The target is a TonB C-terminal domain-containing protein from Sphingomonadaceae. Its site is a mostly helical surface bordered by a strand, addressed here by an antibody Fv.

Target: MITAILLAAQLAGASPMPMPPQDWSALHPLPYSRDPDDGANLSSFVRAEVKAGRCNAATPSPQGYVLKVDLAVLVGAGGQPKRVVPRAIACPSVEQYAAGLVSSMARGNIAPGVADIDTWYRTSLTFSWSA

Starting Fv: VH: EVQLVESGGGLVKPGGSLKLSCAASGFTFDVYFMSWVRQTPEKRLEWVATIVGDGKFKSYPDSVKGRFTISRDNAKNTLYLQMSSLRSEDTAMYYCARLDFFGAYWGQGTLVTVSS VL: DIEMTQSHKFMSTSVGDRVSITCKASQDIDDKLAWYQQKPGQSPKLLLYSASTRATGVPDRFTGSGSGTDFTFTISSVNAEDLAVYYCQQYFDFLFTFGGGTKVEIK

A model of the two together, with the target as the first chain:
Amino acid sequence: MITAILLAAQLAGASPMPMPPQDWSALHPLPYSRDPDDGANLSSFVRAEVKAGRCNAATPSPQGYVLKVDLAVLVGAGGQPKRVVPRAIACPSVEQYAAGLVSSMARGNIAPGVADIDTWYRTSLTFSWSA
Amino acid sequence: EVQLVESGGGLVKPGGSLKLSCAASGFTFDVYFMSWVRQTPEKRLEWVATIVGDGKFKSYPDSVKGRFTISRDNAKNTLYLQMSSLRSEDTAMYYCARLDFFGAYWGQGTLVTVSS
Amino acid sequence: DIEMTQSHKFMSTSVGDRVSITCKASQDIDDKLAWYQQKPGQSPKLLLYSASTRATGVPDRFTGSGSGTDFTFTISSVNAEDLAVYYCQQYFDFLFTFGGGTKVEIK
């Protein structure tokens, strides 16, 4: 359809974004210099989103509920995170919360010795709470 | 309705300290991450601190890191900003804010003036 | 830090005109961009989030577009009450940076 092509061209005015590979299993873990706090300690916002019905990605556990967010992180030659991409889980607020946490945890906190080429890494945050 | 009311601003000499407070009401305070944002005399908006709901994660820009400390008392529904080693460029209106991804709530601000 | 640039500090307009304000991010922020309106003596008020979604109660004349690094805020037909400073803000991370602001005024 000509109309669909014109709409896509209108939306394509933004610069292309670097994207992680489709398969994250080959990515090395994000090498933090200092271990950040576990995502479980940061769970009150995530619990509220699940309780409000805005997120259905939590799974049951013996102690209550667990929600894991996987993230890909592009690290530039200077060792700073250039892009943090959460895996989509149909929970935009939780995805963005997790991305914001990882961006902040990684800032100034990536192990030295990274090559001078932009490199994708993987990491995750696990949120948990009792029923 | 969400209400955020800042207090504790005033005139202080360079090198001095102030502690700002923000009384929150109309929402479940301990669920939400909270922020301080300042507006300079030139009308620039500058983020200065964020703290998550349980208080265990805090973030700051380099311009205030090491000089400002954000904290919260969830039992009192109160957000704090402890400022030290104040400089003239810290002169600004300081807003308490709840900057949700789908909404935003701001207080009226409290003025901090750093001058000799 | 993610730097947010609004290239015009002032935009001259008349009531009924269409006004567009641009904002550029120093890195890709996806659609994690908000637009605020600040009238004299008031706190900032959220108009748009996710680059294009209107906050509750915001009139249809306020629209936004863009993703990645280049964003546009548009008032389709300016009212007298729209004379304010408009700020973009990224929320891609917790270092919430703001653009320098664009004042919409009549000349």

Residues are numbered sequentially along each chain. Every structure and outcome was computed, and none was confirmed experimentally.

## Round 1

Valine went in place of heavy-chain Phe57, which lay against target Leu101, Ser104 and Met105, and tyrosine in place of light-chain Phe92, which touched target Arg83. Predicted binding fell relative to the starting Fv, the incumbent. No reliable pose emerged, but valine may have covered the hydrophobic patch less well.

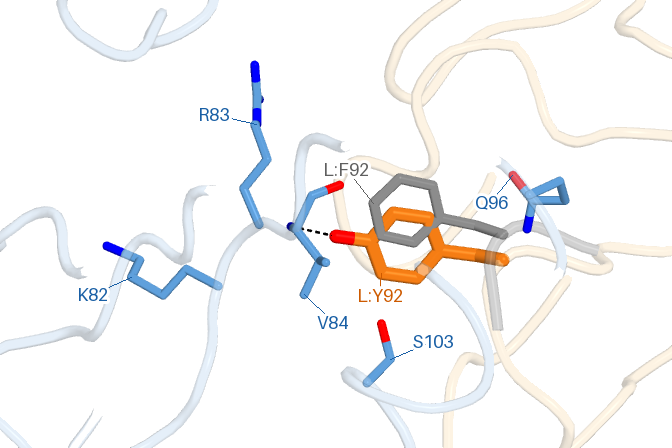
Tyrosine (orange) in place of light-chain Phe92 (gray), with target Arg83 and Val84 (blue). Throughout, dashed lines are the polar contacts of just the one model drawn; only those that persist from model to model count as bonds in the text.

## Round 2

The light chain took isoleucine in place of Phe92 and glutamine in place of Asp93, whose target partners were Arg83 and Ser103 respectively. The prediction was a worse binder. Its placement was uncertain, so contacts offered no explanation.

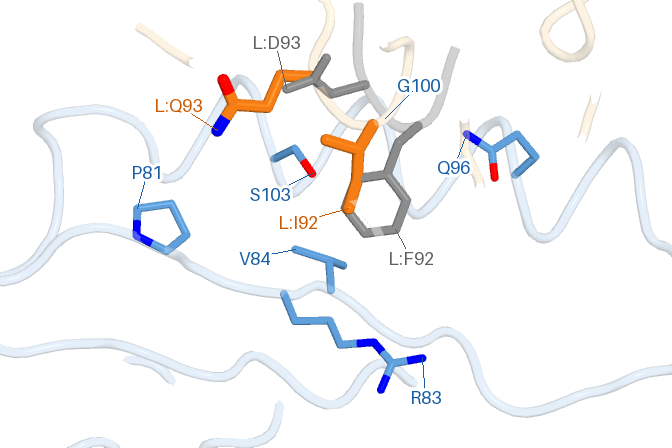
Isoleucine and glutamine in place of light-chain Phe92 and Asp93, with target Arg83 and Ser103.

## Round 3

Methionine went in place of heavy-chain Phe101, which touched target Phe45, Ser93, Gln96 and Tyr97, and serine in place of light-chain Tyr91, whose backbone hydrogen-bonded to target Gln96. The edits compromised predicted affinity. The pose was unsettled, though lost aromatic packing is a plausible cause.

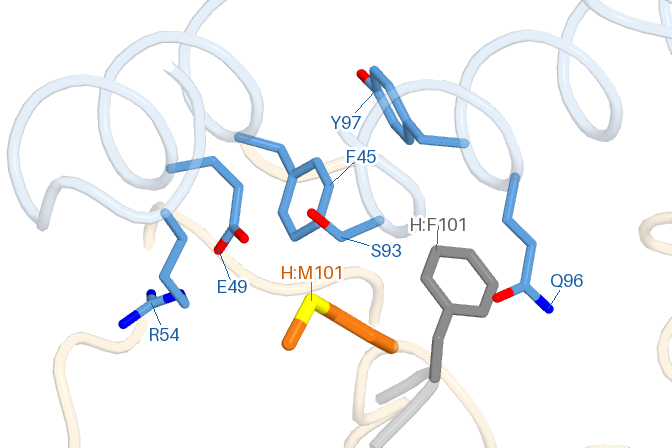
Methionine in place of heavy-chain Phe101, with target Phe45 and Tyr97.

## Round 4

Asparagine went in place of heavy-chain Lys56, which grazed target Asn41 and Leu42, and glutamine in place of light-chain Phe94, which covered target Tyr97, Gly100 and Leu101. The modelled interaction was disfavoured. No dependable geometry resulted, but an amide may suit that largely nonpolar patch poorly.

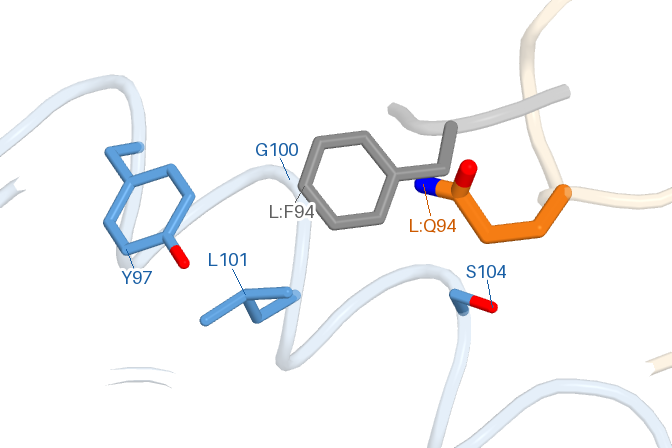
Glutamine in place of light-chain Phe94, with target Tyr97, Gly100 and Leu101.

## Round 5

Tryptophan went in place of both heavy-chain Phe33, against target Tyr97, and light-chain Asp93, against target Ser103. The variant was predicted to bind worse than the incumbent. Without a trustworthy pose, crowding by the larger rings is only a guess.

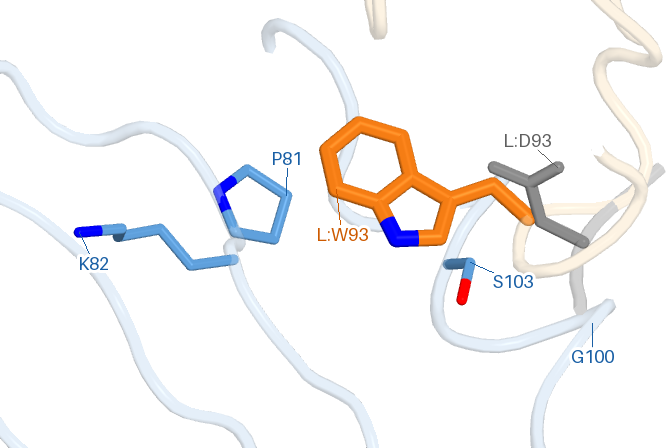
Tryptophan in place of light-chain Asp93, with target Gly100 and Ser103.

## Round 6

Alanine went in place of heavy-chain Val52, which brushed target Leu42, Tyr97 and Leu101, and tyrosine in place of light-chain Phe94, over target Gly100. This produced weaker computed binding. The placement was unclear, and either lost bulk or a buried hydroxyl could be responsible.

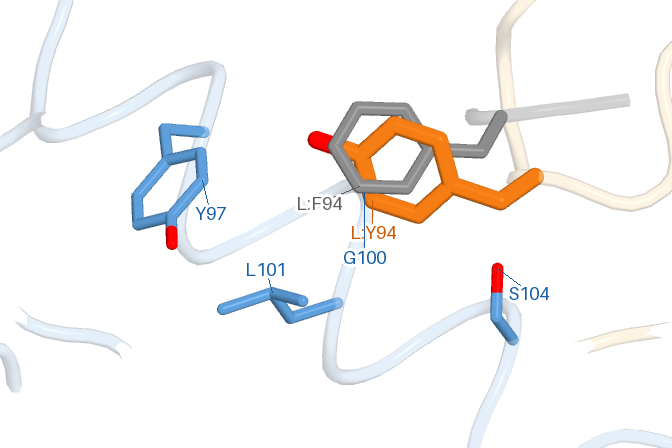
Tyrosine in place of light-chain Phe94, with target Gly100 and Leu101.

## Round 7

Methionine went in place of heavy-chain Phe57 and glutamine in place of light-chain Phe94, two rings touching target Leu101. Predicted binding went down. No firm pose formed, perhaps because that leucine lost its aromatic partners.

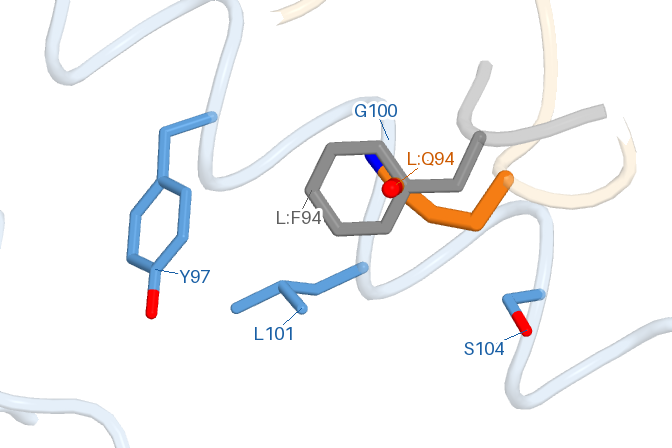
Glutamine in place of light-chain Phe94, with target Leu101 and Ser104.

## Round 8

The same neighbours of target Leu101 changed, with valine in place of heavy-chain Phe57 and glutamine in place of light-chain Phe94. This was modelled as a worse binder. It too lacked a reliable pose, consistent with a need for at least one ring.

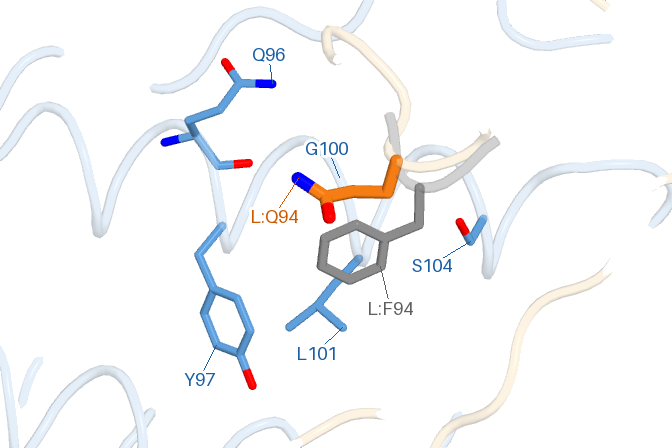
Glutamine in place of light-chain Phe94, overlaid on the earlier pose with target Tyr97 and Leu101.

## Round 9

Tyrosine went in place of heavy-chain Phe101, against target Phe45 and Tyr97, and leucine in place of light-chain Tyr91, backbone-bonded to target Gln96. The pair reduced expected affinity, and the starting Fv remained the incumbent. The uncertain pose left the cause unexplained.

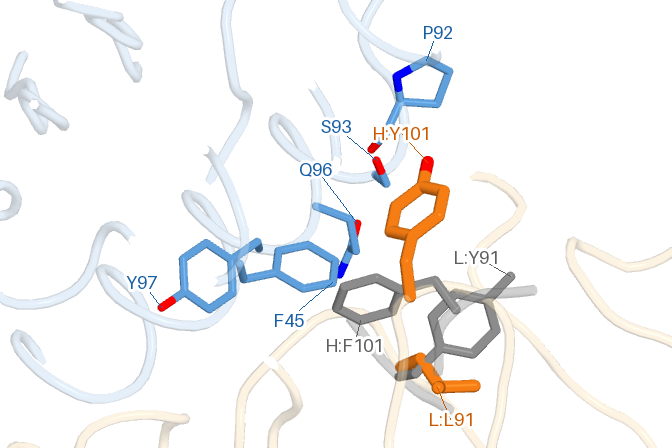
Tyrosine in place of heavy-chain Phe101 and leucine in place of light-chain Tyr91, overlaid on the earlier pose with target Phe45 and Gln96.

## Round 10

The heavy chain took proline in place of Phe33, against target Tyr97, and tyrosine in place of Phe102, against target Ser93. The predicted interaction was favoured, and both edits were carried forward.

The Fv shifted. Heavy-chain Pro33 met target Phe45 as well as Tyr97, and heavy-chain Tyr102 reached target Arg54, while light-chain Lys32 and Phe94 left target Gln96 and Tyr97 respectively. Compact proline often nests well against aromatic rings, although either edit could have driven the gain.

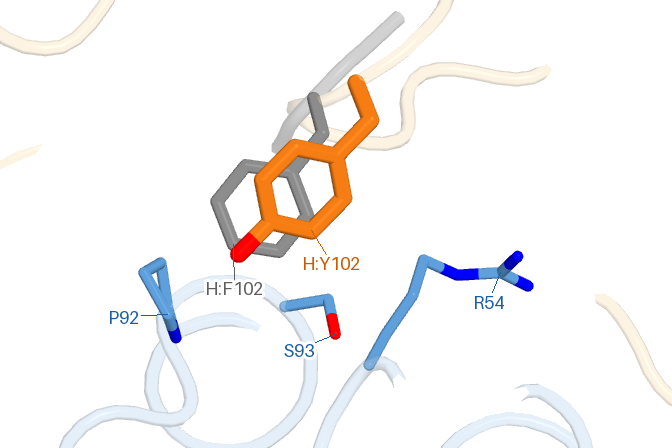
Tyrosine in place of heavy-chain Phe102, with target Arg54 and Ser93 and the old Fv overlaid on the new pose.

## Round 11

Glutamate went in place of heavy-chain Asp54, which skimmed target Ala40 and Asn41, and glutamine in place of light-chain Tyr91, which touched and hydrogen-bonded to target Gln96. The variant was predicted to bind better and became the incumbent.

The pose moved again. Heavy-chain Glu54 lay along target Asn41, Leu42 and Ser44, hydrogen-bonding to the Ser43 and Ser44 backbone and the Ser44 side chain. Light-chain Gln91 hardly reached target Gln96, while light-chain Phe94 regained target Tyr97. Glutamate's extra methylene probably brought its carboxylate within reach of the helix's backbone amides, though it was never tested alone.

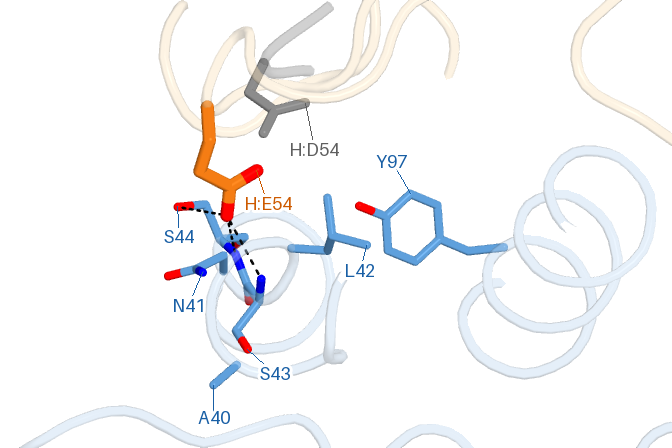
Glutamate in place of heavy-chain Asp54, with target Asn41 through Ser44.

## Round 12

The heavy chain took threonine in place of Pro33, against target Phe45 and Tyr97, and serine in place of Glu54, bonded to target Ser43 and Ser44. The result was far weaker predicted binding. No credible pose remained, possibly because aromatic packing and hydrogen bonding were disturbed together.

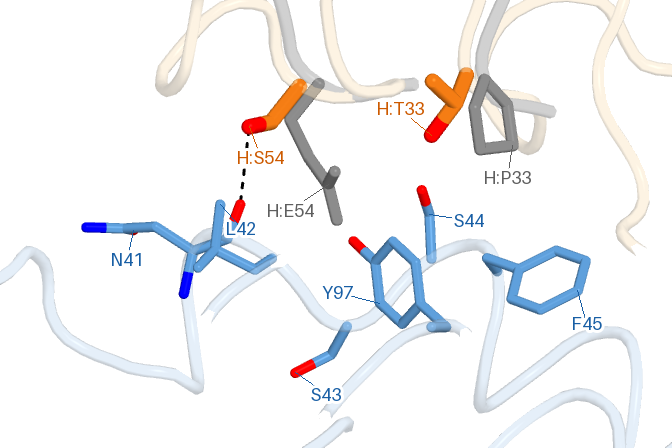
Threonine and serine in place of heavy-chain Pro33 and Glu54, with target Ser44, Phe45 and Tyr97.

## Round 13

The heavy chain took glutamate in place of Ser59, which grazed target Ser104, and asparagine in place of Tyr102, by then against target Ser93. Predicted binding was about level, and the incumbent stayed. Heavy-chain Glu59 formed a salt bridge with target Arg107, while heavy-chain Asn102 held no consistent contact, so gain and loss may have cancelled.

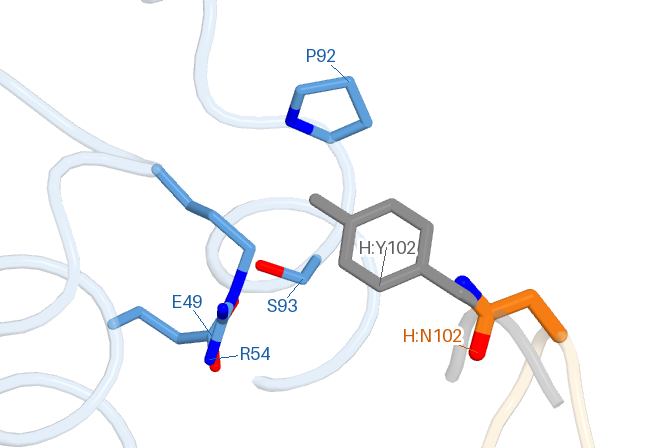
Asparagine in place of heavy-chain Tyr102, with target Glu49, Arg54 and Ser93.

## Round 14

The heavy chain took glycine in place of Glu54, bonded to target Ser43 and Ser44, and phenylalanine in place of Tyr102, against target Ser93. A worse binder was predicted.

Heavy-chain Phe102 still met target Ser93, but heavy-chain Gly54 made only a backbone hydrogen bond to target Asn41. Heavy-chain Lys56 gained target Asp37, while heavy-chain Pro33 and Phe101 lost target Tyr97 and Ser93 respectively. Losing the glutamate's network seems the likelier cause.

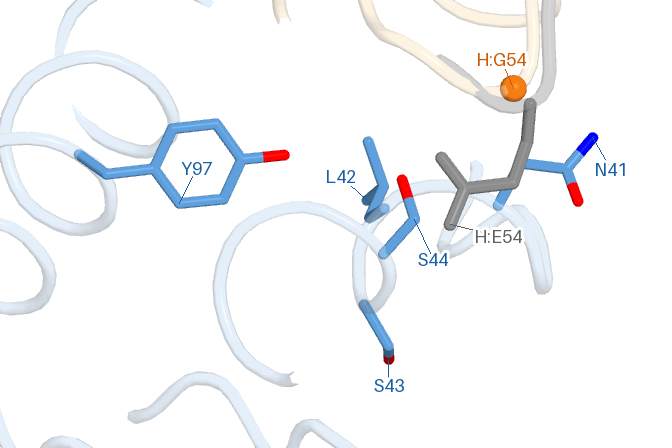
Glycine in place of heavy-chain Glu54, with target Asn41 through Ser44.

## Round 15

The heavy chain took phenylalanine in place of Val31, against target Ser44 and Ala48, and serine in place of Lys56, which brushed target Asp37 and Asn41. The edits boosted predicted affinity and were kept.

Heavy-chain Phe31 rested on target Ala48, and heavy-chain Ser56 touched target Asn41 and hydrogen-bonded to its backbone. Light-chain Gln27 and Gln91 gained hydrogen bonds to target Lys82 and Gln96. Three contacts lapsed: heavy-chain Phe101 with target Ser93, and light-chain Asp93 and Leu95 with target Ser103 and Arg107. Short, polar serine may fit this loop better than lysine, but the edits were not separated.

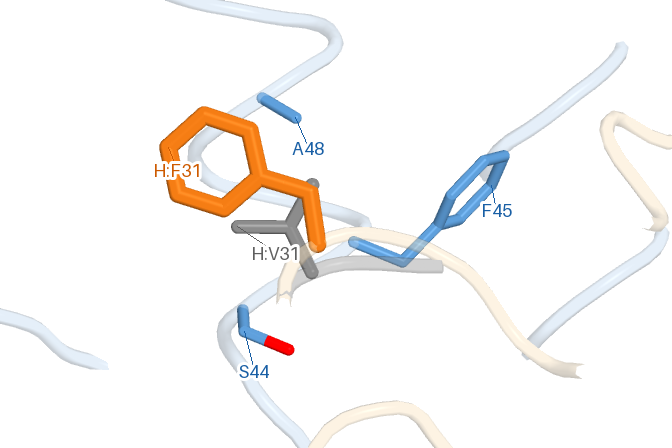
Phenylalanine in place of heavy-chain Val31, with target Ser44, Phe45 and Ala48.

## What the target wants

The best design came from round 15 and also carried the edits of rounds 10 and 11. It was predicted to bind far better than the start, with a moderately confident interface.

Final Fv: VH: EVQLVESGGGLVKPGGSLKLSCAASGFTFDFYPMSWVRQTPEKRLEWVATIVGEGSFKSYPDSVKGRFTISRDNAKNTLYLQMSSLRSEDTAMYYCARLDFYGAYWGQGTLVTVSS VL: DIEMTQSHKFMSTSVGDRVSITCKASQDIDDKLAWYQQKPGQSPKLLLYSASTRATGVPDRFTGSGSGTDFTFTISSVNAEDLAVYYCQQQFDFLFTFGGGTKVEIK

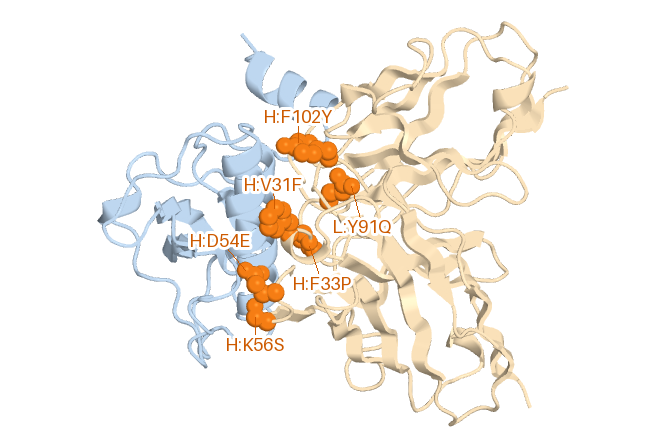
The final complex, with the target pale blue, the Fv pale orange and changed side chains as orange spheres.

The predictions favour a hydrophobic centre: heavy-chain Pro33 and Phe101 against target Phe45 and Tyr97, with heavy-chain Phe57 and light-chain Phe94 around target Leu101. At the rim, they favour glutamate at heavy-chain 54 and serine at 56, hydrogen-bonding along target Asn41 to Ser44. They also accommodate aromatics at heavy-chain 31, on target Ala48, and at heavy-chain 102, where tyrosine finally bonded to target Glu49 beside Arg54 and Ser93.

They argue against shortening heavy-chain Glu54 or replacing the three central phenylalanines, even with tyrosine where that was tried. Because every edit came paired with another, each of these preferences remains an inference.